# Designing a nanobody against an MBL fold metallo-hydrolase

The target was an MBL fold metallo-hydrolase from Actinomycetes.

Target sequence: MTRRLPDISAGSALTLHVAGRRIELLHPGRPAHTTGDLIAWLPEERVLFSGDLVFAGLTPLVFMGSVDGALAAVDWLESLQPDVVVPGHGPVLTATGITRVLDEHRRYYRLLLDTAQDGLSRGLTPLQAARQVDLGEFTDWADAERIVLNLHRVYADHAGRDFDVIAAFGDAVAWLGHPMHTSV

Starting nanobody, numbered sequentially rather than by an antibody scheme: QVQLVESGGGLVQAGGSLRLSCAASGRLDDDYLVGWFRQAPGKERESVAAIFWRDGSTHYADSVKGRFTISRDNSKNTVYLQMNSLKPEDTAVYYCAALNGSGYVDSGDSFYWGQGTQVTVSS

Predicted complex (target, then binder):
């Protein structure tokens, strides 16, 4: 467990040397999965511990952060050129698996943005939009109900409104009862 | 896995107070949103109050603002709902719920639930 130092802020970096290894603790510089995301980067080994900026095999969750920030974070992680990504959840990624999963995240986040834009223009609630969206390739992702929470975040951010936690929490529960889809 | 156990429900007269507790068996870390739902007979379950573990920020349904207070005790891994100025329309089974924002849920969805505790407010 890496303890966050009291005077580390957004955009700050901390370099540690442990047993001769250089470890950089980095923040994406804006909200993404949450407001306080932190990665560990081993530049000599080219190993990236992404935390929950990467959900390999699961639906990403960004309702406590920002979808636009999560998109930017994907580009940022890719720019580090890692050989190995250890995600917050799911299997270790190497080689083409890194590119594939990062591209999947981009497509999911763009689906969220497109769905919210359409929903807002048509006067749909986030729950109504979630029920109408064609998940396509994401249908079999674990925790698919997270789309409801994520859409509440996108609606709030893009409408310039405070995030309504109670409405989001309630709508996510209202979604429960749909079958969970598991990828093969 | 997190197991949630509610307690503190009971019968109370209108205008009275109750304090509900929700004890978690697993650690609640910064990625949790923890809250209370309630379900009255013949009605849909509704969200009442929630607290983010990361910053301790609290959120309330309009129907309970100013009367209910959600709080936590990190050392006891427990969330509380202080319910004041209770009304007959607050009568319901109250459920504690926890959402794990880091993406790990045994049930195949994002939520852990308690068994519920009955609150009955007599007029």
């Amino acid at each position: 467990m890496t303890r966050r130092l009291p005077d580390i802020s957004a955009g700050s970096a901390l370099t540690l040397h442990v047993a001769g290894r250089r470890i950089e603790l980095l923040h994406p510089g804006r909200p993404a999965h949450t407001t306080g995301d932190l990665i560990a980067w081993l530049p000599e080994e080219r190993v990236l511990f992404s935390g929950d900026l990467v959900f390999a095999g699961l639906t990403p969750l960004v309702f406590m952060g920002s979808v636009d920030g999560a998109l930017a974070a994907v580009d940022w992680l890719e720019s580090l050129q890692p050989d190995v990504v250890v995600p917050g959840h799911g299997p270790v990624l190497t080689a083409t698996g890194i590119t594939r999963v990062l591209d999947e995240h981009r497509r999911y986040y763009r689906l969220l943005l497109d769905t919210a834009q359409d929903g807002l223009s048509r006067g749909l609630t986030p729950l109504q939009a979630a029920r109408q969206v064609d998940l396509g390739e994401f249908t079999d992702w674990a925790d698919a109900e997270r789309i409801v929470l994520n859409l509440h975040r996108v609606y709030a951010d893009h409408a310039g409104r405070d995030f309504d936690v109670i409405a989001a929490f309630g709508d996510a529960v209202a979604w429960l009862g749909h079958p969970m889809h598991t990828s093969v | 896995q997190v197991q949630l156990v509610e307690s503190g429900g009971g019968l109370v007269q209108a205008g009275g107070s109750l304090r509900l507790s929700c004890a978690a068996s697993g650690r609640l870390d910064d990625d949790y949103l923890v809250g209370w739902f309630r379900q009255a007979p013949g009605k849909e379950r509704e969200s009442v109050a929630a607290i983010f573990w990361r910053d301790g920020s609290t959120h309330y349904a309009d129907s309970v603002k100013g009367r209910f207070t959600i709080s936590r005790d990190n050392s006891k891994n427990t969330v509380y709902l202080q319910m004041n100025s209770l009304k007959p329309e607050d009568t319901a089974v109250y459920y504690c719920a926890a959402l794990n924002g880091s993406g790990y849920v045994d049930s195949g969805d994002s939520f852990y639930w308690g068994q519920g505790t009955q609150v009955t407010v007599s007029s």

Nothing was measured experimentally; all structures and binding effects were computational predictions.

## The CDR3 and CDR2 loops

Mutant 1, L99R in CDR3, was likely a setback for predicted binding. The leucine had rested against target L149. Arginine kept that contact, reached target F169 and formed a salt bridge with target E145, but it also brought a positive charge close to target R146. Elsewhere, binder A50 lost target F169, and binder S110 lost its backbone hydrogen bond to target E145. Repulsion and the cost of placing a charge among hydrophobic residues may have outweighed the salt bridge. The starting design remained the reference, meaning the best design so far.

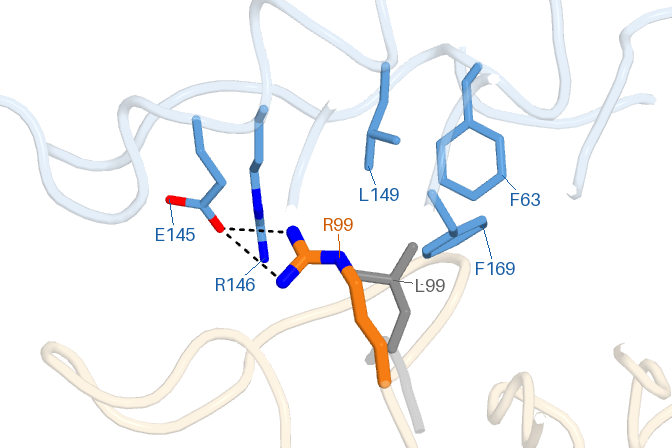
L99R near target E145, R146, L149 and F169, with the old side chain in gray, the new one in orange and target residues in blue. These views use one predicted model apiece and draw its polar contacts as dashes; some don't hold up in repeat predictions, and the text doesn't count them.

Mutant 2 combined R54F in CDR2 with G101L and G103N in CDR3, and its predicted effect on binding was about neutral. All three original residues had only grazed the target. In a shifted pose, binder F54 met target M64, and binder L101 lay against target L61 and F63. Binder N103 hydrogen-bonded to target H33 and R146 and touched target D52 and F55. However, binder S110 lost its hydrogen bonds to target E145, so gains and losses may have cancelled. The reference was unchanged.

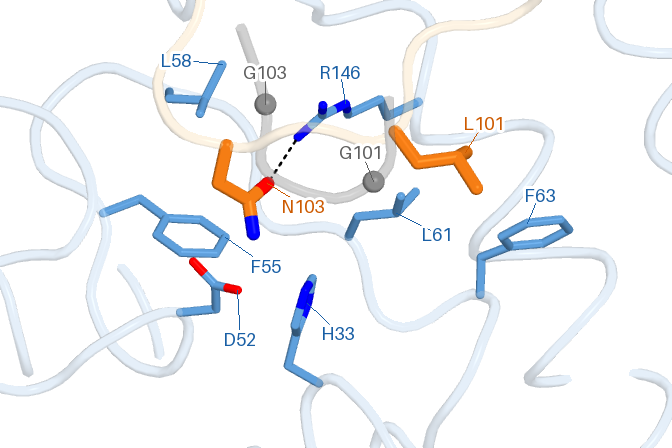
G103N and G101L among target H33, D52, F55, L61, F63 and R146.

Mutant 3 carried A50L in CDR2 and Y104H in CDR3. Relative to the reference, its predicted affinity was neither clearly raised nor lowered. Binder A50 had touched only target F169, whereas leucine also reached V165 and I166. Meanwhile, binder L33 lost target V165 and binder F37 lost target G170, suggesting that the packing had mostly been redistributed. Binder position 104 made only glancing contact as either tyrosine or histidine. Neither mutation was kept.

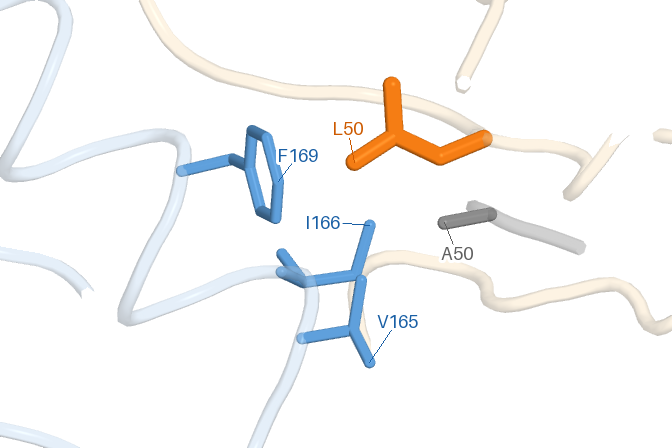
A50L beside target V165, I166 and F169.

## CDR3 around target R146

Mutant 4, with G101L, G103N and F111L in CDR3, was set against the reference, and its computed binding was superior. The pose shifted, and binder L101 supplied a hydrophobic side chain to target L61 and F63, where glycine had offered none. The amide of binder N103, able both to donate and to accept hydrogen bonds, bonded to target D52 and R146, and the residue also lay against target F55. Binder L111 kept target V173 and L176 but gave up the phenylalanine's contacts with F169 and A172. Binder D31 no longer sat near the like charge of target D52.

Mutant 2 had shared G101L and G103N without a net gain, so their value seemed to depend on context. The two mutants differed at both binder positions 54 and 111, and no single mutation could take the credit. All three were carried forward in the new reference.

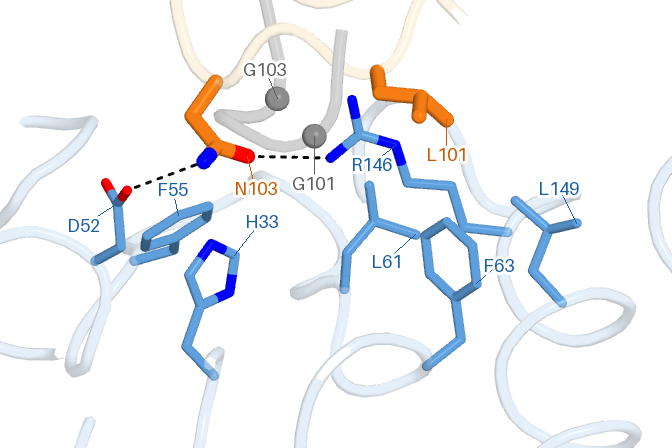
G103N and G101L with target D52, F55, L61, F63 and R146.

Mutant 5, comprising S102V, N103G and L111A in CDR3, was predicted to be a setback. Binder V102 kept the backbone hydrogen bond to target R146 and added contact with target H89. Glycine at 103 made a backbone hydrogen bond to target D143 but surrendered the asparagine's interactions with target D52, F55 and R146. Alanine at 111 was too short to reach target V173 and only brushed L176. Trimming these two side chains plausibly cost more than the new contacts returned, and the reference stood.

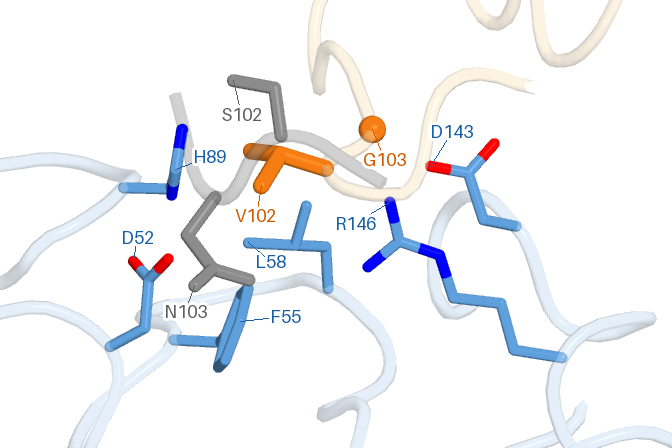
N103G and S102V near target D52, H89, D143 and R146, with the old binder laid onto the new pose.

For mutant 6, with S102G, N103P and G108S in CDR3, the computed effect on binding was essentially null. Binder G102 still bonded to target R146 through its backbone, an interaction that needed no side chain. Proline at 103 traded the asparagine's contacts for packing against target H89, which binder V105 no longer touched. Binder position 108 had no lasting contact before or after. Asparagine at 103 thus appeared replaceable in this setting, but none of the mutations was kept.

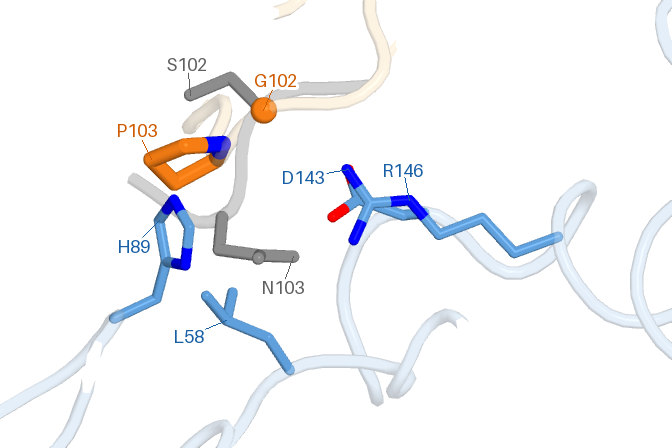
N103P and S102G near target L58, H89, D143 and R146, with the old binder superimposed on the new pose.

## The hydrophobic surface around target F63 and F169

Mutant 7 paired G35S in CDR1 with F52L in CDR2. Relative to the reference, its predicted affinity was sharply lowered. The ring of binder F52 had spanned target F63, M64 and V165, while leucine found no stable partner. Serine at 35 lost the glycine's faint contact with target F169. The pose shifted, and binder L33 and A50 also came away from F169. Loss of an aromatic anchor was a plausible cause, although G35S could have contributed. Both mutations were discarded.

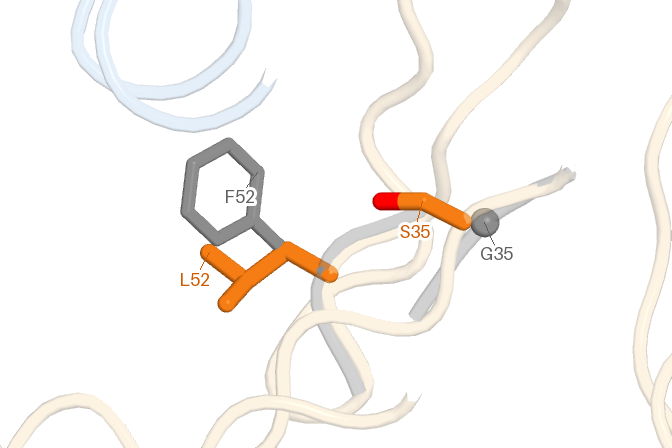
F52L and G35S, with the old binder laid onto the new pose and no target residue close enough to be drawn.

Mutant 8, L99T in CDR3, was compared with the reference, and its modelled binding was far inferior. Leucine had touched target L149 and F169; the shorter, more polar threonine reached only F169. The effects spread as the pose shifted: binder L33 lost target V165, and binder F52 lost target F63 and M64. Since this was a lone mutation, it suggested that leucine's shape and hydrophobicity helped seat the neighbouring loops as well. The reference kept L99.

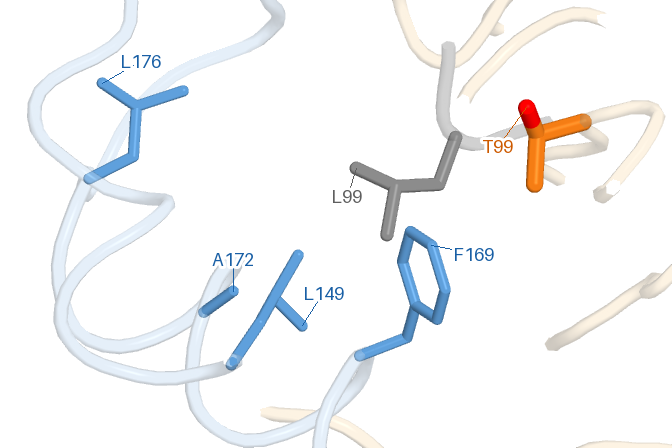
L99T beside target L149, F169, A172 and L176.

Mutant 9, L33Y in CDR1 with A97L in CDR3, was likely a step back in predicted affinity. Binder L33 had contacted target V165 and F169, and tyrosine kept V165 while exchanging F169 for F63. Leucine at 97 reached target V173, where alanine had only skimmed F169. However, binder F52 lost its contacts with target F63, M64 and V165. The added bulk may have displaced a ring that was already well placed. Neither mutation was carried forward.

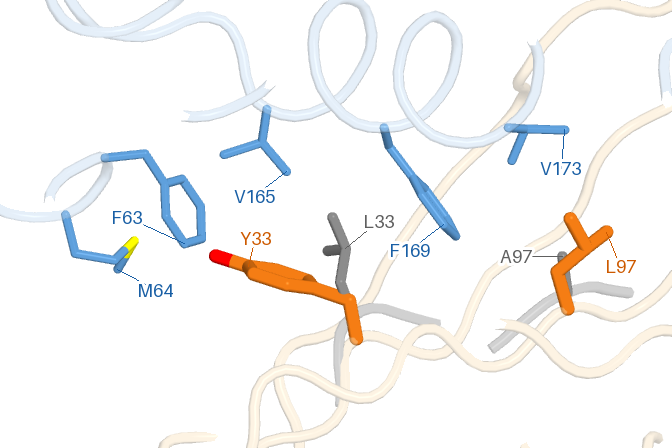
L33Y and A97L with target F63, M64, V165, F169 and V173.

Mutant 10 combined H59I in CDR2 with L99M and V105N in CDR3, and its predicted effect on binding was strongly unfavorable. Binder I59 still touched target V165 and I166, and binder M99 still touched target L149 and F169. Asparagine at 105 loosened the valine's contact with target H89. Elsewhere, binder L33 lost target V165, binder F52 lost target F63, and binder N103 exchanged its hydrogen bond to target D52 for one to the backbone of target L61. These changes did not readily explain so large a drop. The reference stayed as it was.

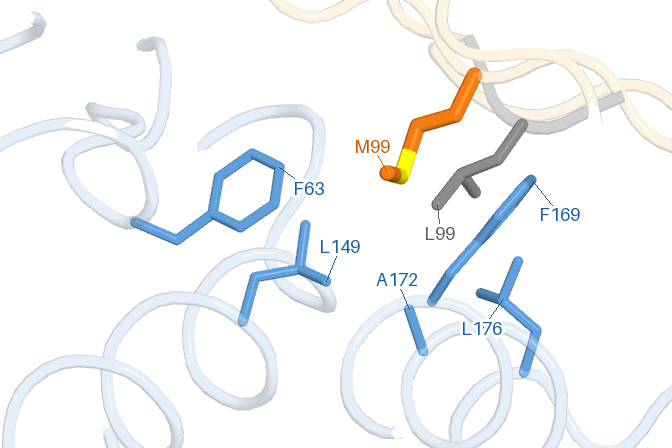
L99M among target F63, L149, F169, A172 and L176.

## Target D143, E145 and the nearby helix face

Mutant 11 carried Y32F in CDR1 and S110K in CDR3. Relative to the reference, its predicted affinity was raised. Binder S110 had hydrogen-bonded to target E145 and touched target L176. Lysine kept L176 and formed a salt bridge with target D143, its long hydrocarbon stem and charged tip suiting a place where hydrophobic and acidic surfaces met. Binder position 32 made no lasting contact in either form. The lysine was therefore the likelier explanation, though it was not tested alone. Both mutations entered the new reference.

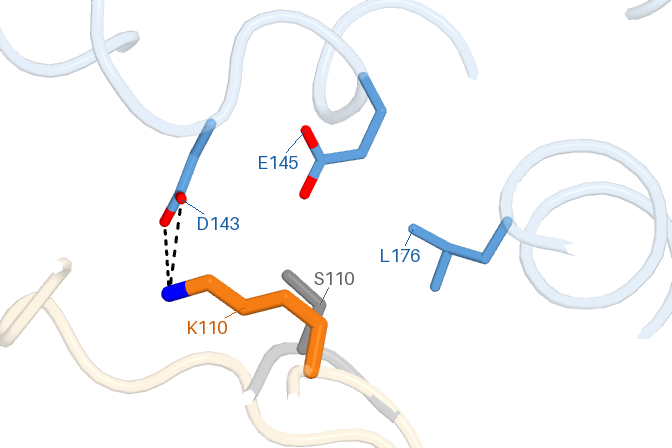
S110K beside target D143, E145 and L176.

Mutant 12, with V34L in CDR1, A50V in CDR2 and L111F in CDR3, was set against this reference, and its computed binding was inferior. Binder position 34 still only grazed target F169. Valine at 50 added target V165 and I166 to the alanine's contact with F169, but binder L33 lost V165, as it had in mutant 3. The restored phenylalanine at 111 touched target V173 and L176, just as leucine had. Crowding was possible, but the contacts offered no clear cause. The mutations were dropped.

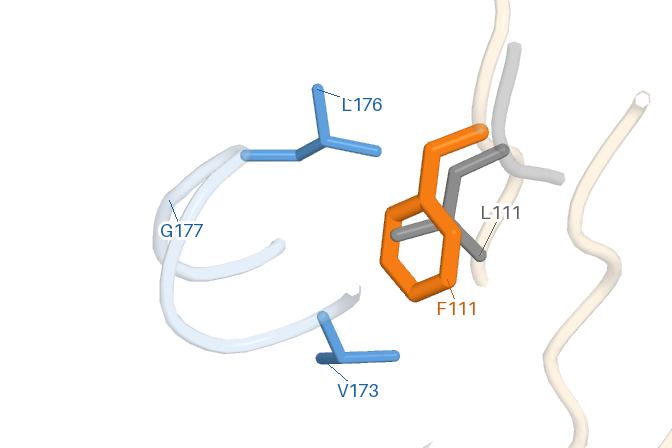
L111F next to target V173, L176 and G177.

Mutant 13, Y104G in CDR3, was likely an improvement in predicted binding. The tyrosine had made no stable contact with the target, whereas glycine formed a backbone hydrogen bond to target D143. Binder N103 lost a backbone hydrogen bond to target H89 in the process. Glycine's wider range of backbone angles may have let the loop approach the acidic residue more comfortably. This single mutation was carried forward into the reference.

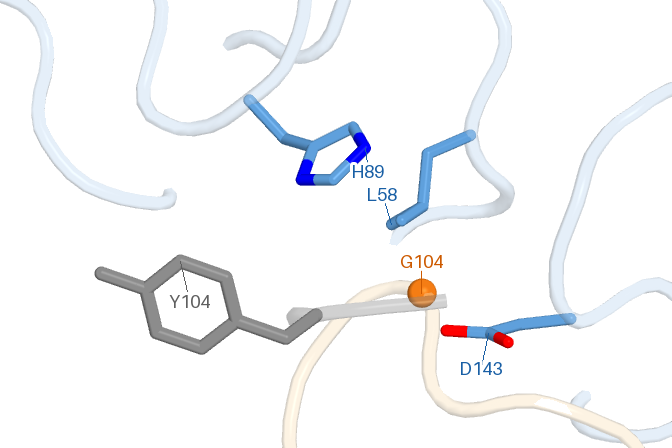
Y104G near target L58, H89 and D143.

## The loops facing target L61, F63 and V165

For mutant 14, with H59N in CDR2 and L99S and L101A in CDR3, the predicted effect on binding was strongly unfavorable. In the reference, binder H59 had lain against target V165 and I166, binder L99 against target F169, and binder L101 against target L61 and F63. The mutant could not be placed reliably on the target, so its contacts were unknown. Smaller or more polar side chains presumably removed too much hydrophobic packing at once. The reference was retained.

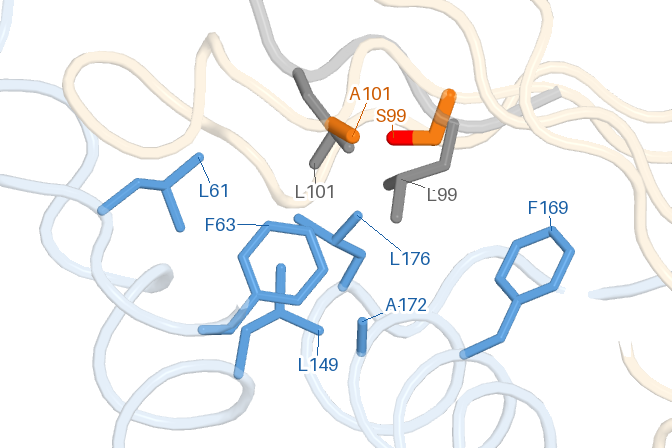
L101A and L99S near target L61, F63, L149 and F169, with the mutant laid onto the earlier design's pose.

Mutant 15 carried L33W in CDR1 with A50Y and F52I in CDR2. Relative to the reference, its expected affinity was lowered. Tryptophan at 33 kept target V165 and F169 and added F63, while tyrosine at 50 kept target F169 and added I166. Isoleucine at 52 held target V165 but lost F63 and M64, and binder L101 exchanged target L61 for L149. New aromatic rings nearby apparently could not substitute for the original arrangement, and the mutations were not kept.

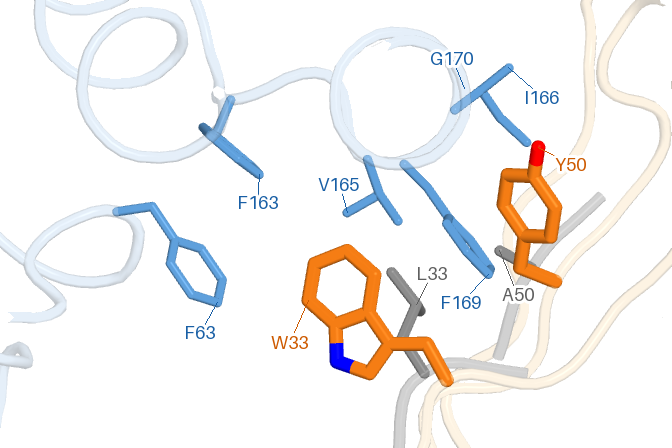
L33W and A50Y among target F63, V165, I166 and F169.

## The whole interface

The best design overall was mutant 13, which carried Y32F, G101L, G103N, Y104G, S110K and F111L. It was predicted to bind far better than the starting nanobody, and its interface was modelled with confidence.

Final sequence: QVQLVESGGGLVQAGGSLRLSCAASGRLDDDFLVGWFRQAPGKERESVAAIFWRDGSTHYADSVKGRFTISRDNSKNTVYLQMNSLKPEDTAVYYCAALNLSNGVDSGDKLYWGQGTQVTVSS

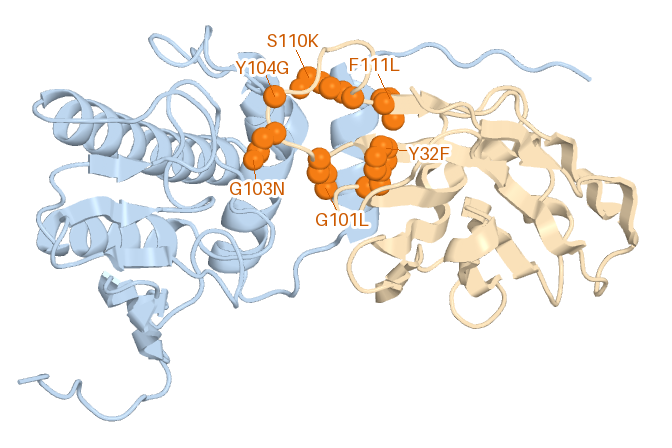
The final complex, with the target in pale blue, the binder in pale orange and the side chains that differ from the start as orange spheres.

On the target's hydrophobic surface, the predictions favored closely fitted side chains. These included an aromatic binder F52 across target F63, M64 and V165, leucine at binder 99 against target F169, and leucine at binder 101 against target L61 and F63. Binder L33, A50, H59 and L111, with framework residues F37, S47 and W113, covered the target helix from V165 to L176.

In the polar region, the predictions favored a CDR3 that offered its backbone: binder residues 101 and 102 to target R146, and a glycine at 104 to target D143. Binder N103 added a hydrogen bond to target R146 and lay against target F55 and L58, although proline was tolerated there in one combination. A long, positive side chain suited binder position 110, where lysine formed salt bridges with both target D143 and E145 in the final design.

The predictions argued against arginine or threonine at binder 99, and against combinations that replaced binder F52, enlarged binder L33, or cut binder L101 or L111 back to alanine. No mutant with more bulk at binder 50 came out ahead. On this surface, they favored preserving the existing hydrophobic fit over adding contacts at a neighbour's expense.